# Nanobody designs against a DUF1801 domain-containing protein

The target was a DUF1801 domain-containing protein from a Saprospiraceae bacterium.

Target sequence: MQHSNFKSVSEFLDYLPEGELAIVNALREIVLESIPDVTERLSYNVPYYYRHRRICFIWPSSIPWGKVEMNGVLLGICEGDLLREDHYFSLADRKKVAARTFFSTSDIDEDLIRYYLVEAVKIDNTFSPIKRKYDT

Starting nanobody, numbered sequentially along the chain: QVQLQESGGGLVQAGGSLRLSCAASGSTDPLDAMGWYRQAPGKQRELVAHSLFDLFTNYADSVKGRFTISRDNAKNTVYLQMNSLKPEDTAVYYCNAIDDRYADPVPNYWGQGTQVTVSS

Folding the sequences together gives this model.
């Protein structure tokens, strides 16, 4: 289905409806503040966040392929099956990605998100520093 | 590097079924983004089905309800169950994988393809 059509995160942000943009900006700020030495990059037309490996991504409902509930923005933690206390994020029927969908900025519990992102960084510390795949 | 090998193609009558397999080798971890494209003679390659993690699956409208993508991460293998086949499904089917575990590079791998021919 999807090839990336956006050339930059700015272009991705410019595409979004006002409500989704507000939620994405709020989540994005938390992610960038919480993950040291983070790299932000578009994959599947949405921002993914990397340190040693990919840690999380933000998927607004306006971007196809994500099957995110209408008007919602999903924050997904890629190694979510390794998180110990998955009360705020849910695996649901997923086996790996722990996720939560937000429908307004008031839905965002900043302190809880920071807690889970710190846990995700601890998991990321167990991986080798960033390497190109063919170098390993 | 990652190598993708398709199998399971062949000749089948309309209304029949086939199951395609694609095994990935050369990677220590399962690849999270894998799927199937097809190309009929003289046409552009088109998406058939794609799976991203255990999070999302997506199908072309022309195959919804007839084709099912599935994965066996232990074998690093993706499958395409094709039911109620039509002559219009005749094509070379290509396995695709994307390794997005790292920010750079993000390799995009293709198999050599397997022919599916549906006779009326």
């Amino acid at each position: 289905m999807q090839h990336s059509n956006f050339k930059s995160v700015s272009e991705f942000l410019d595409y979004l409806p006002e409500g989704e943009l507000a939620i994405v900006n709020a989540l994005r700020e938390i992610v960038l503040e919480s993950i040291p030495d983070v790299t932000e990059r578009l994959s599947y037309n949405v921002p993914y966040y990397y340190r040693h490996r990919r840690i999380c991504f933000i998927w607004p409902s306006s971007i196809p392929w994500g099957k995110v509930e209408m008007n919602g923005v999903l924050l997904g933690i890629c190694e979510g099956d390794l998180l110990r206390e998955d009360h705020y994020f849910s695996l649901a029927d997923r086996k790996k990605v722990a996720a939560r969908t937000f429908f307004s900025t008031s839905d965002i519990d900043e302190d809880l998100i920071r807690y889970y992102l710190v846990e995700a960084v601890k998991i990321d510390n167990t991986f080798s520093p960033i390497k190109r795949k063919y170098d390993t | 590097q990652v190598q993708l090998q398709e199998s399971g193609g062949g000749l089948v009558q309309a209304g029949g079924s086939l199951r395609l397999s694609c095994a990935a080798s050369g990677s220590t971890d399962p690849l999270d983004a894998m799927g199937w494209y097809r190309q009929a003679p003289g046409k552009q390659r088109e998406l058939v089905a794609h799976s991203l993690f255990d999070l999302f699956t997506n199908y072309a409208d022309s195959v919804k309800g007839r084709f099912t993508i599935s994965r066996d991460n232990a074998k690093n293998t993706v499958y395409l169950q094709m039911n109620s086949l039509k002559p219009e499904d005749t094509a070379v089917y290509y396995c695709n994988a994307i390794d997005d575990r790292y920010a750079d590079p993000v390799p995009n791998y293709w198999g050599q393809g397997t022919q599916v021919t549906v006779s009326s």

All structures and effects on binding were computed by a predictive model, not measured.

## CDR3 and the neighboring CDR2 contacts

The first design made D104->Y/P105->Y in CDR3, where D104 had grazed target R132 and P105 had rested on target R132 and Y134. The modelled interface improved, and this became the incumbent. Y104 lay against R132, as aromatic rings often do with arginine, while Y105 found no stable partner. Binder D100 also switched its salt bridge from target R54 to R41, so the source of the gain was unclear.

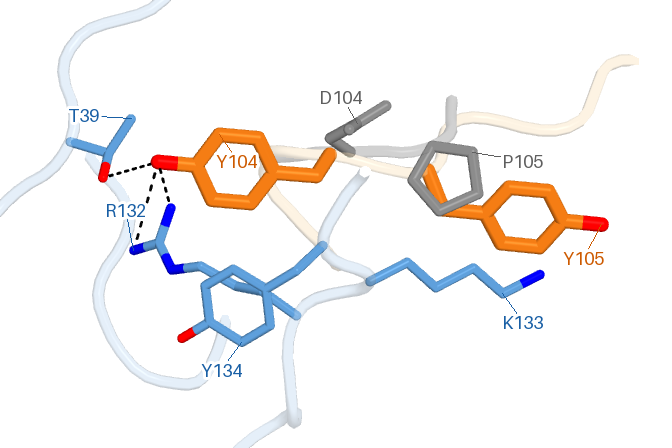
D104->Y/P105->Y near target R132 and Y134, with old side chains in gray, new ones in orange and target residues in blue. The close-ups each come from a single predicted structure, whose polar contacts are dashed; some don't hold up in repeat predictions, and the text doesn't count them.

L55->W/A103->V replaced a CDR2 leucine touching target R94 and V97, and a CDR3 alanine beside target T39, R41 and Y50. The pair was computed to be unfavorable. W55 traded V97 for target F57, and V103 added packing against R41. Binder F56 lost target W59, suggesting that the bulky tryptophan disturbed its neighbor.

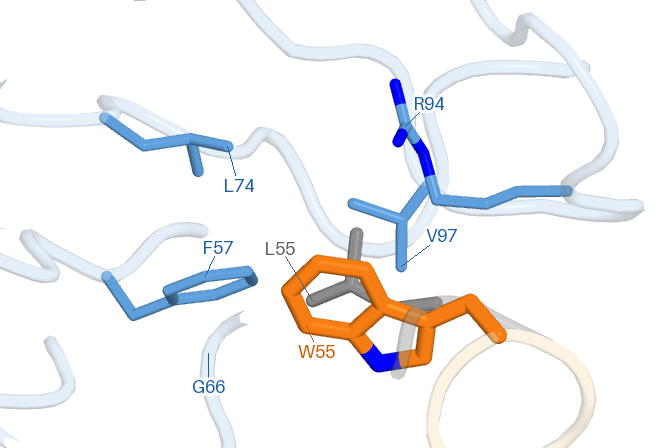
L55->W beside target F57, R94 and V97.

D100->G/Y104->D removed an aspartate bonded to target R41, S43 and Y50, and reverted the tyrosine lying on target R132. This was predicted to boost binding, and both mutations were carried forward. G100 and D104 only brushed the target, but binder L52 reached target W65, and binder F56 reached target V68 and M70. A flexible glycine may have let CDR2 settle better.

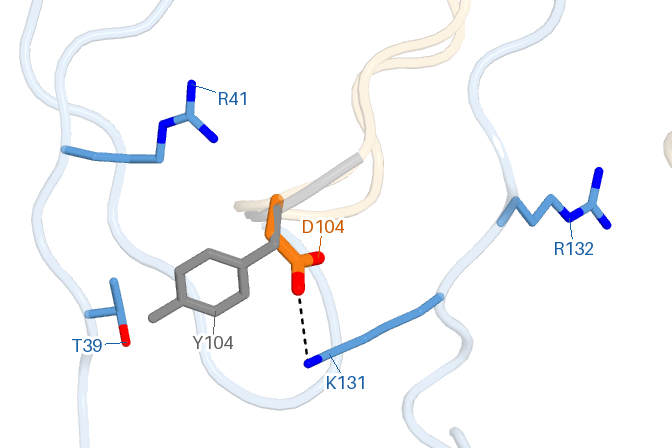
Y104->D near target R41 and R132.

In S51->N/L55->S, the binder's serine had only skimmed target W65, while its leucine had lain against target F57 and V97. The design was much less likely to bind, by the model. The pose shifted, N51 made no lasting contact, and S55 touched R94 and V97 but not F57. The salt bridge from binder D29 to target R53 also vanished. Serine was probably too small and polar to replace the leucine.

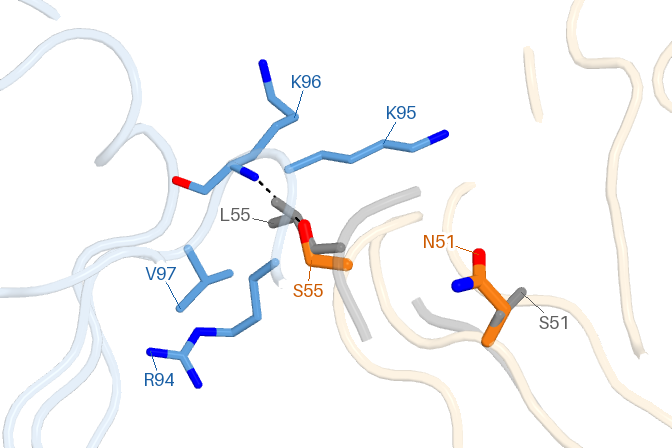
L55->S/S51->N near target R94 and V97, with the old binder laid onto the new pose.

P107->L/N108->V changed two CDR3 residues that had no consistent contact with the target. The modelled interface deteriorated sharply. Neither replacement engaged the target, and CDR2 contacts were reshuffled. The contacts offered no clear explanation, though the proline may have shaped the loop.

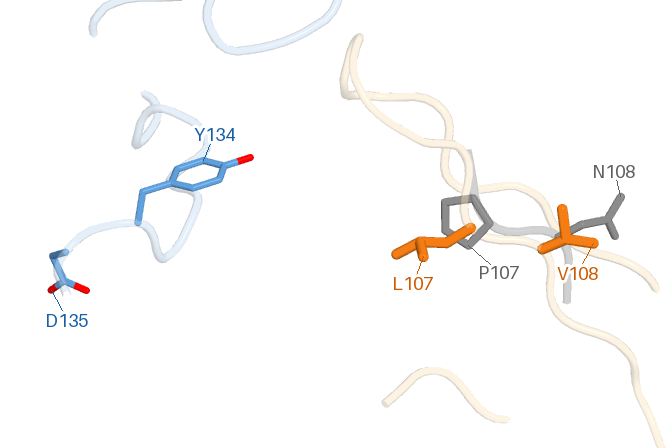
P107->L/N108->V near target Y134 and D135.

## CDR2 and CDR1 around the target's aromatic patch

S51->A/N58->H altered the serine near target W65 and an asparagine that touched target G66 and hydrogen-bonded to the backbone of target K67. The mutations were predicted to be damaging. A51 had no regular partner, and H58 leaned on W65 without the backbone bond. Binder H50 and L52 both lost W65, so the new ring may have displaced them.

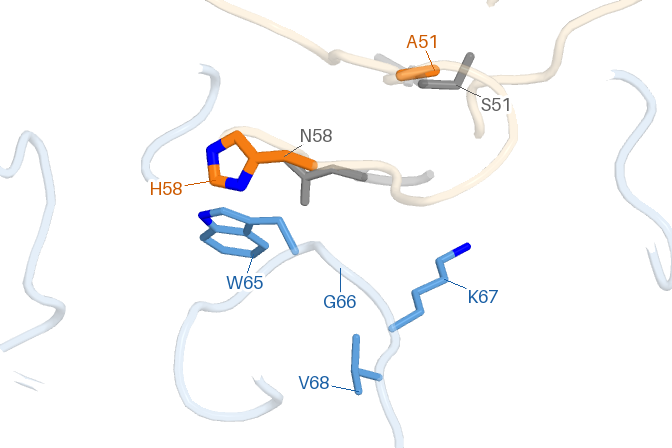
N58->H/S51->A beside target W65, G66 and K67.

Next came L52->F/N58->D/I98->K/A103->P. Binder L52 had touched target Y44, W59 and W65, and N58 had held the target's K67 backbone. I98 had brushed target Y44, and A103 had rested on target Y50. The combination was predicted to be advantageous and became the incumbent.

F52 kept the leucine's partners and added target Y48 and F57, plausibly filling this aromatic patch more completely. D58 preserved the backbone bond, K98 lay against Y44, and P103 kept Y50 while its backbone bonded to target R41. In CDR1, P30 gained a backbone bond to target R54. No single mutation could be credited.

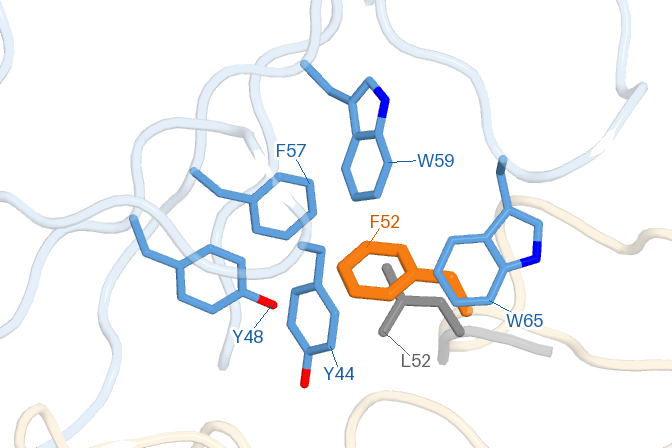
L52->F among target Y44, Y48, F57, W59 and W65.

P30->K/D54->A replaced that CDR1 proline, which also touched target K96, and a CDR2 aspartate lying against target K95. This was predicted to diminish binding greatly. K30 kept the backbone bond but brought a positive charge close to target R53, and A54 still touched K95. Adding a positive charge and removing a negative one probably both suited this basic surface poorly.

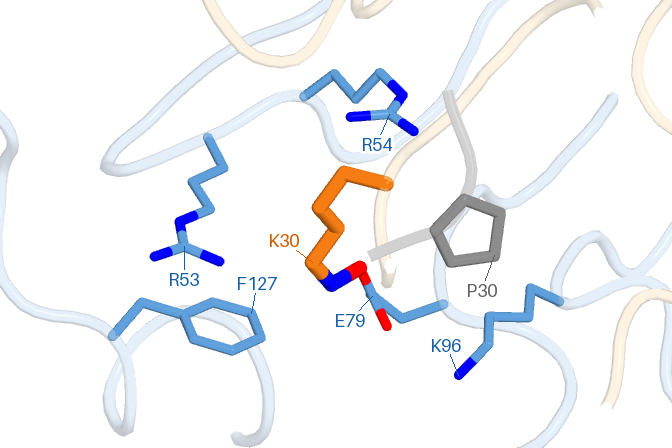
P30->K near target R53, R54 and K96.

D29->E/D32->V/S51->I/D58->E reached across both loops. Binder D29 had paired with target R53, and D32 with target R54 while also hydrogen-bonding to target Y44 and Y48. S51 had sat near target W65, and D58 had held the target's K67 backbone. The result was computed to be highly unfavorable, and the model could not place the nanobody reliably. Valine cannot make the polar bonds of D32, a plausible cause, though the other mutations may have contributed.

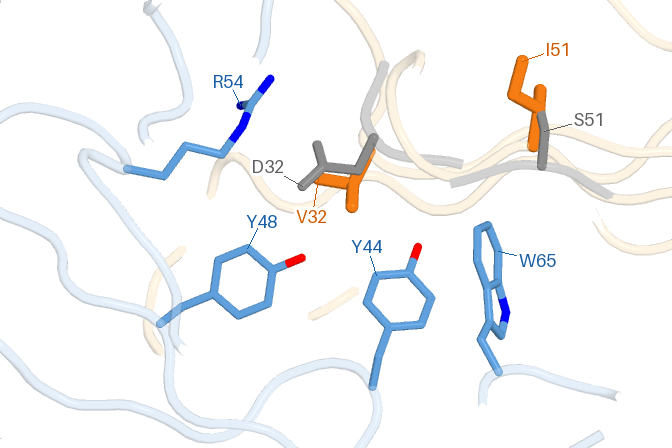
D32->V/S51->I with target Y44, Y48, R54 and W65.

## Contacts around target R54 and R41

In F53->Y/D54->S/D58->S/R101->E, binder F53 had nestled against target R54, K96 and V97, D54 against target K95, and D58 against target G66 and K67. Binder R101 had lain along R54, bonded backbone to backbone. The model judged this design far less likely to bind. Y53 hydrogen-bonded to R54 but left K96, S54 disengaged, and S58 kept only its backbone bond. E101 made little contact despite its complementary charge, suggesting that fit mattered more than charge there.

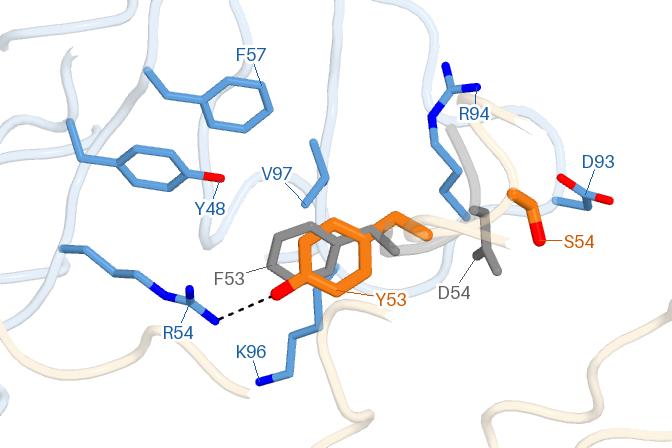
F53->Y/D54->S near target R54, K96 and V97.

S51->D/P103->D put acids in place of the serine near target W65 and the proline held against target R41 and Y50. The pair was predicted to be severely damaging. D51 found no stable partner, and D103 moved to target Y134. Binder P30 and D32 also lost contacts with target R54, so disturbing the CDR3 anchor may have unsettled CDR1.

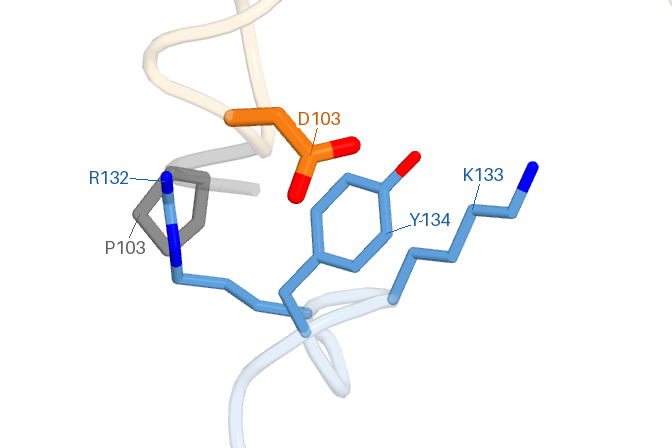
P103->D near target R132 and Y134, with the old binder laid onto the new pose.

S51->E/R101->H/Y102->F/Y109->I changed that serine again, along with the arginine on target R54, a tyrosine touching target R53 and R132, and a tyrosine with no regular contact. The modelled interface deteriorated. H101 kept the backbone bond and added a hydrogen bond to R54, while F102 exchanged R132 for target I130. E51 and I109 remained peripheral. These modest changes did not explain the decline.

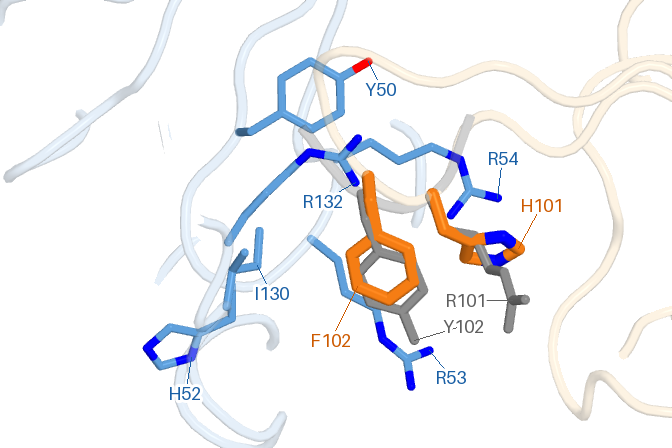
R101->H/Y102->F beside target R53, R54, I130 and R132.

## The hydrophobic residues of CDR2

F52->M/P103->S replaced the binder's ring in the aromatic patch and its proline on target R41 and Y50. A large drop in binding was predicted. M52 kept target Y44, W59 and W65 but lost Y48 and F57, while S103 drifted toward target K133 and Y134. As with aspartate at 103, CDR1 lost contacts with target R54, hinting that a polar residue was unsuitable there.

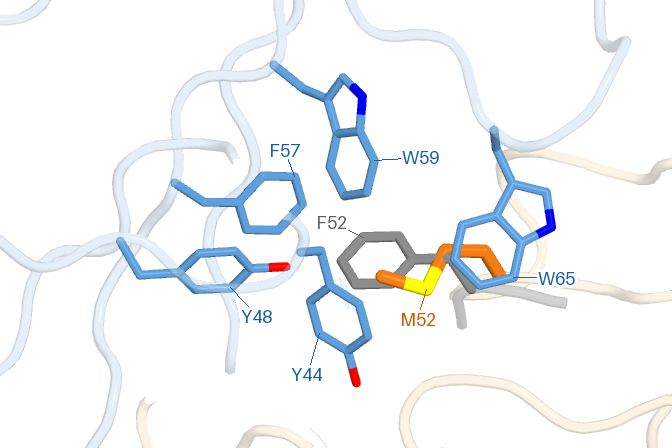
F52->M among target Y44, Y48, F57, W59 and W65.

Before F56->T/V106->M, binder F56 had sat among target W59, W65, M70 and L74, and V106 had touched target Y44. The change was computed to be strongly unfavorable, leaving no trustworthy pose. Threonine probably could not fill the hydrophobic site, although M106 may have shared the blame.

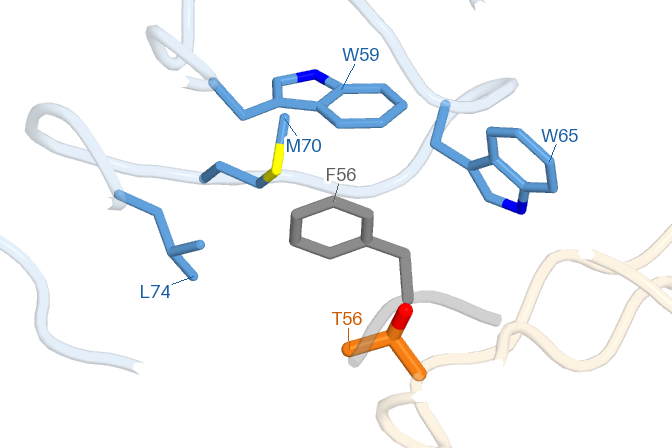
F56->T near target W59, W65, M70 and L74, with the variant laid onto the earlier design's pose.

A33->P/F56->L changed a CDR1 alanine touching target W65 and the same phenylalanine. This design was far less likely to bind, by the model, which again could not settle on a placement. Even a hydrophobic leucine may have been too small to replace the ring, though proline could also have distorted CDR1.

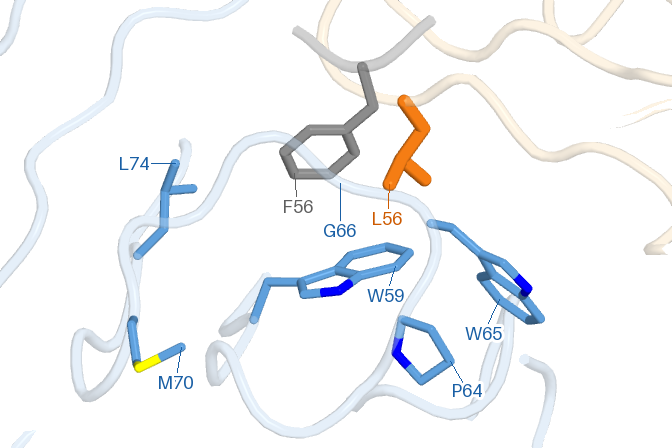
F56->L near target W59, W65, M70 and L74.

## What the target wants from a binder

The best design carried L52->F/N58->D/I98->K/D100->G/A103->P/P105->Y. It had a confidently modelled interface and was predicted to bind far better than the start.

Best design: QVQLQESGGGLVQAGGSLRLSCAASGSTDPLDAMGWYRQAPGKQRELVAHSFFDLFTDYADSVKGRFTISRDNAKNTVYLQMNSLKPEDTAVYYCNAKDGRYPDYVPNYWGQGTQVTVSS

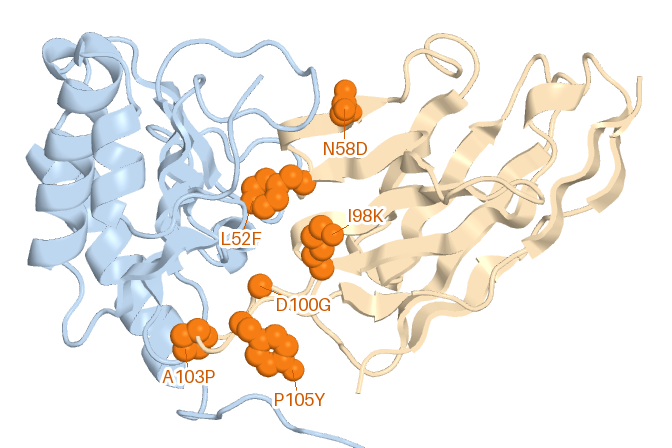
The whole complex, with the target in pale blue, the binder in pale orange and side chains that differ from the start as orange spheres.

Because mutations always came in groups, each preference is an inference. The predictions favored phenylalanines at binder 52 and 56, covering the target's hydrophobic surface from Y44 to W65 and M70, with F53 and L55 alongside. They favored binder aspartates facing basic residues: D29 at target R53, D32 at R54, D54 at K95, and D99 and D104 at R132. Binder 58 suited a short polar side chain bonding to the target's K67 backbone, and CDR3 suited G100 and P103 near target Y50 and R41.

The predictions argued against shrinking binder F52 or F56, resizing L55, adding positive charge at 30 and making 103 polar. Binder S51 and the P107/N108 pair also seemed best left alone: they made little contact when mutated, yet every design that altered them was predicted to bind worse.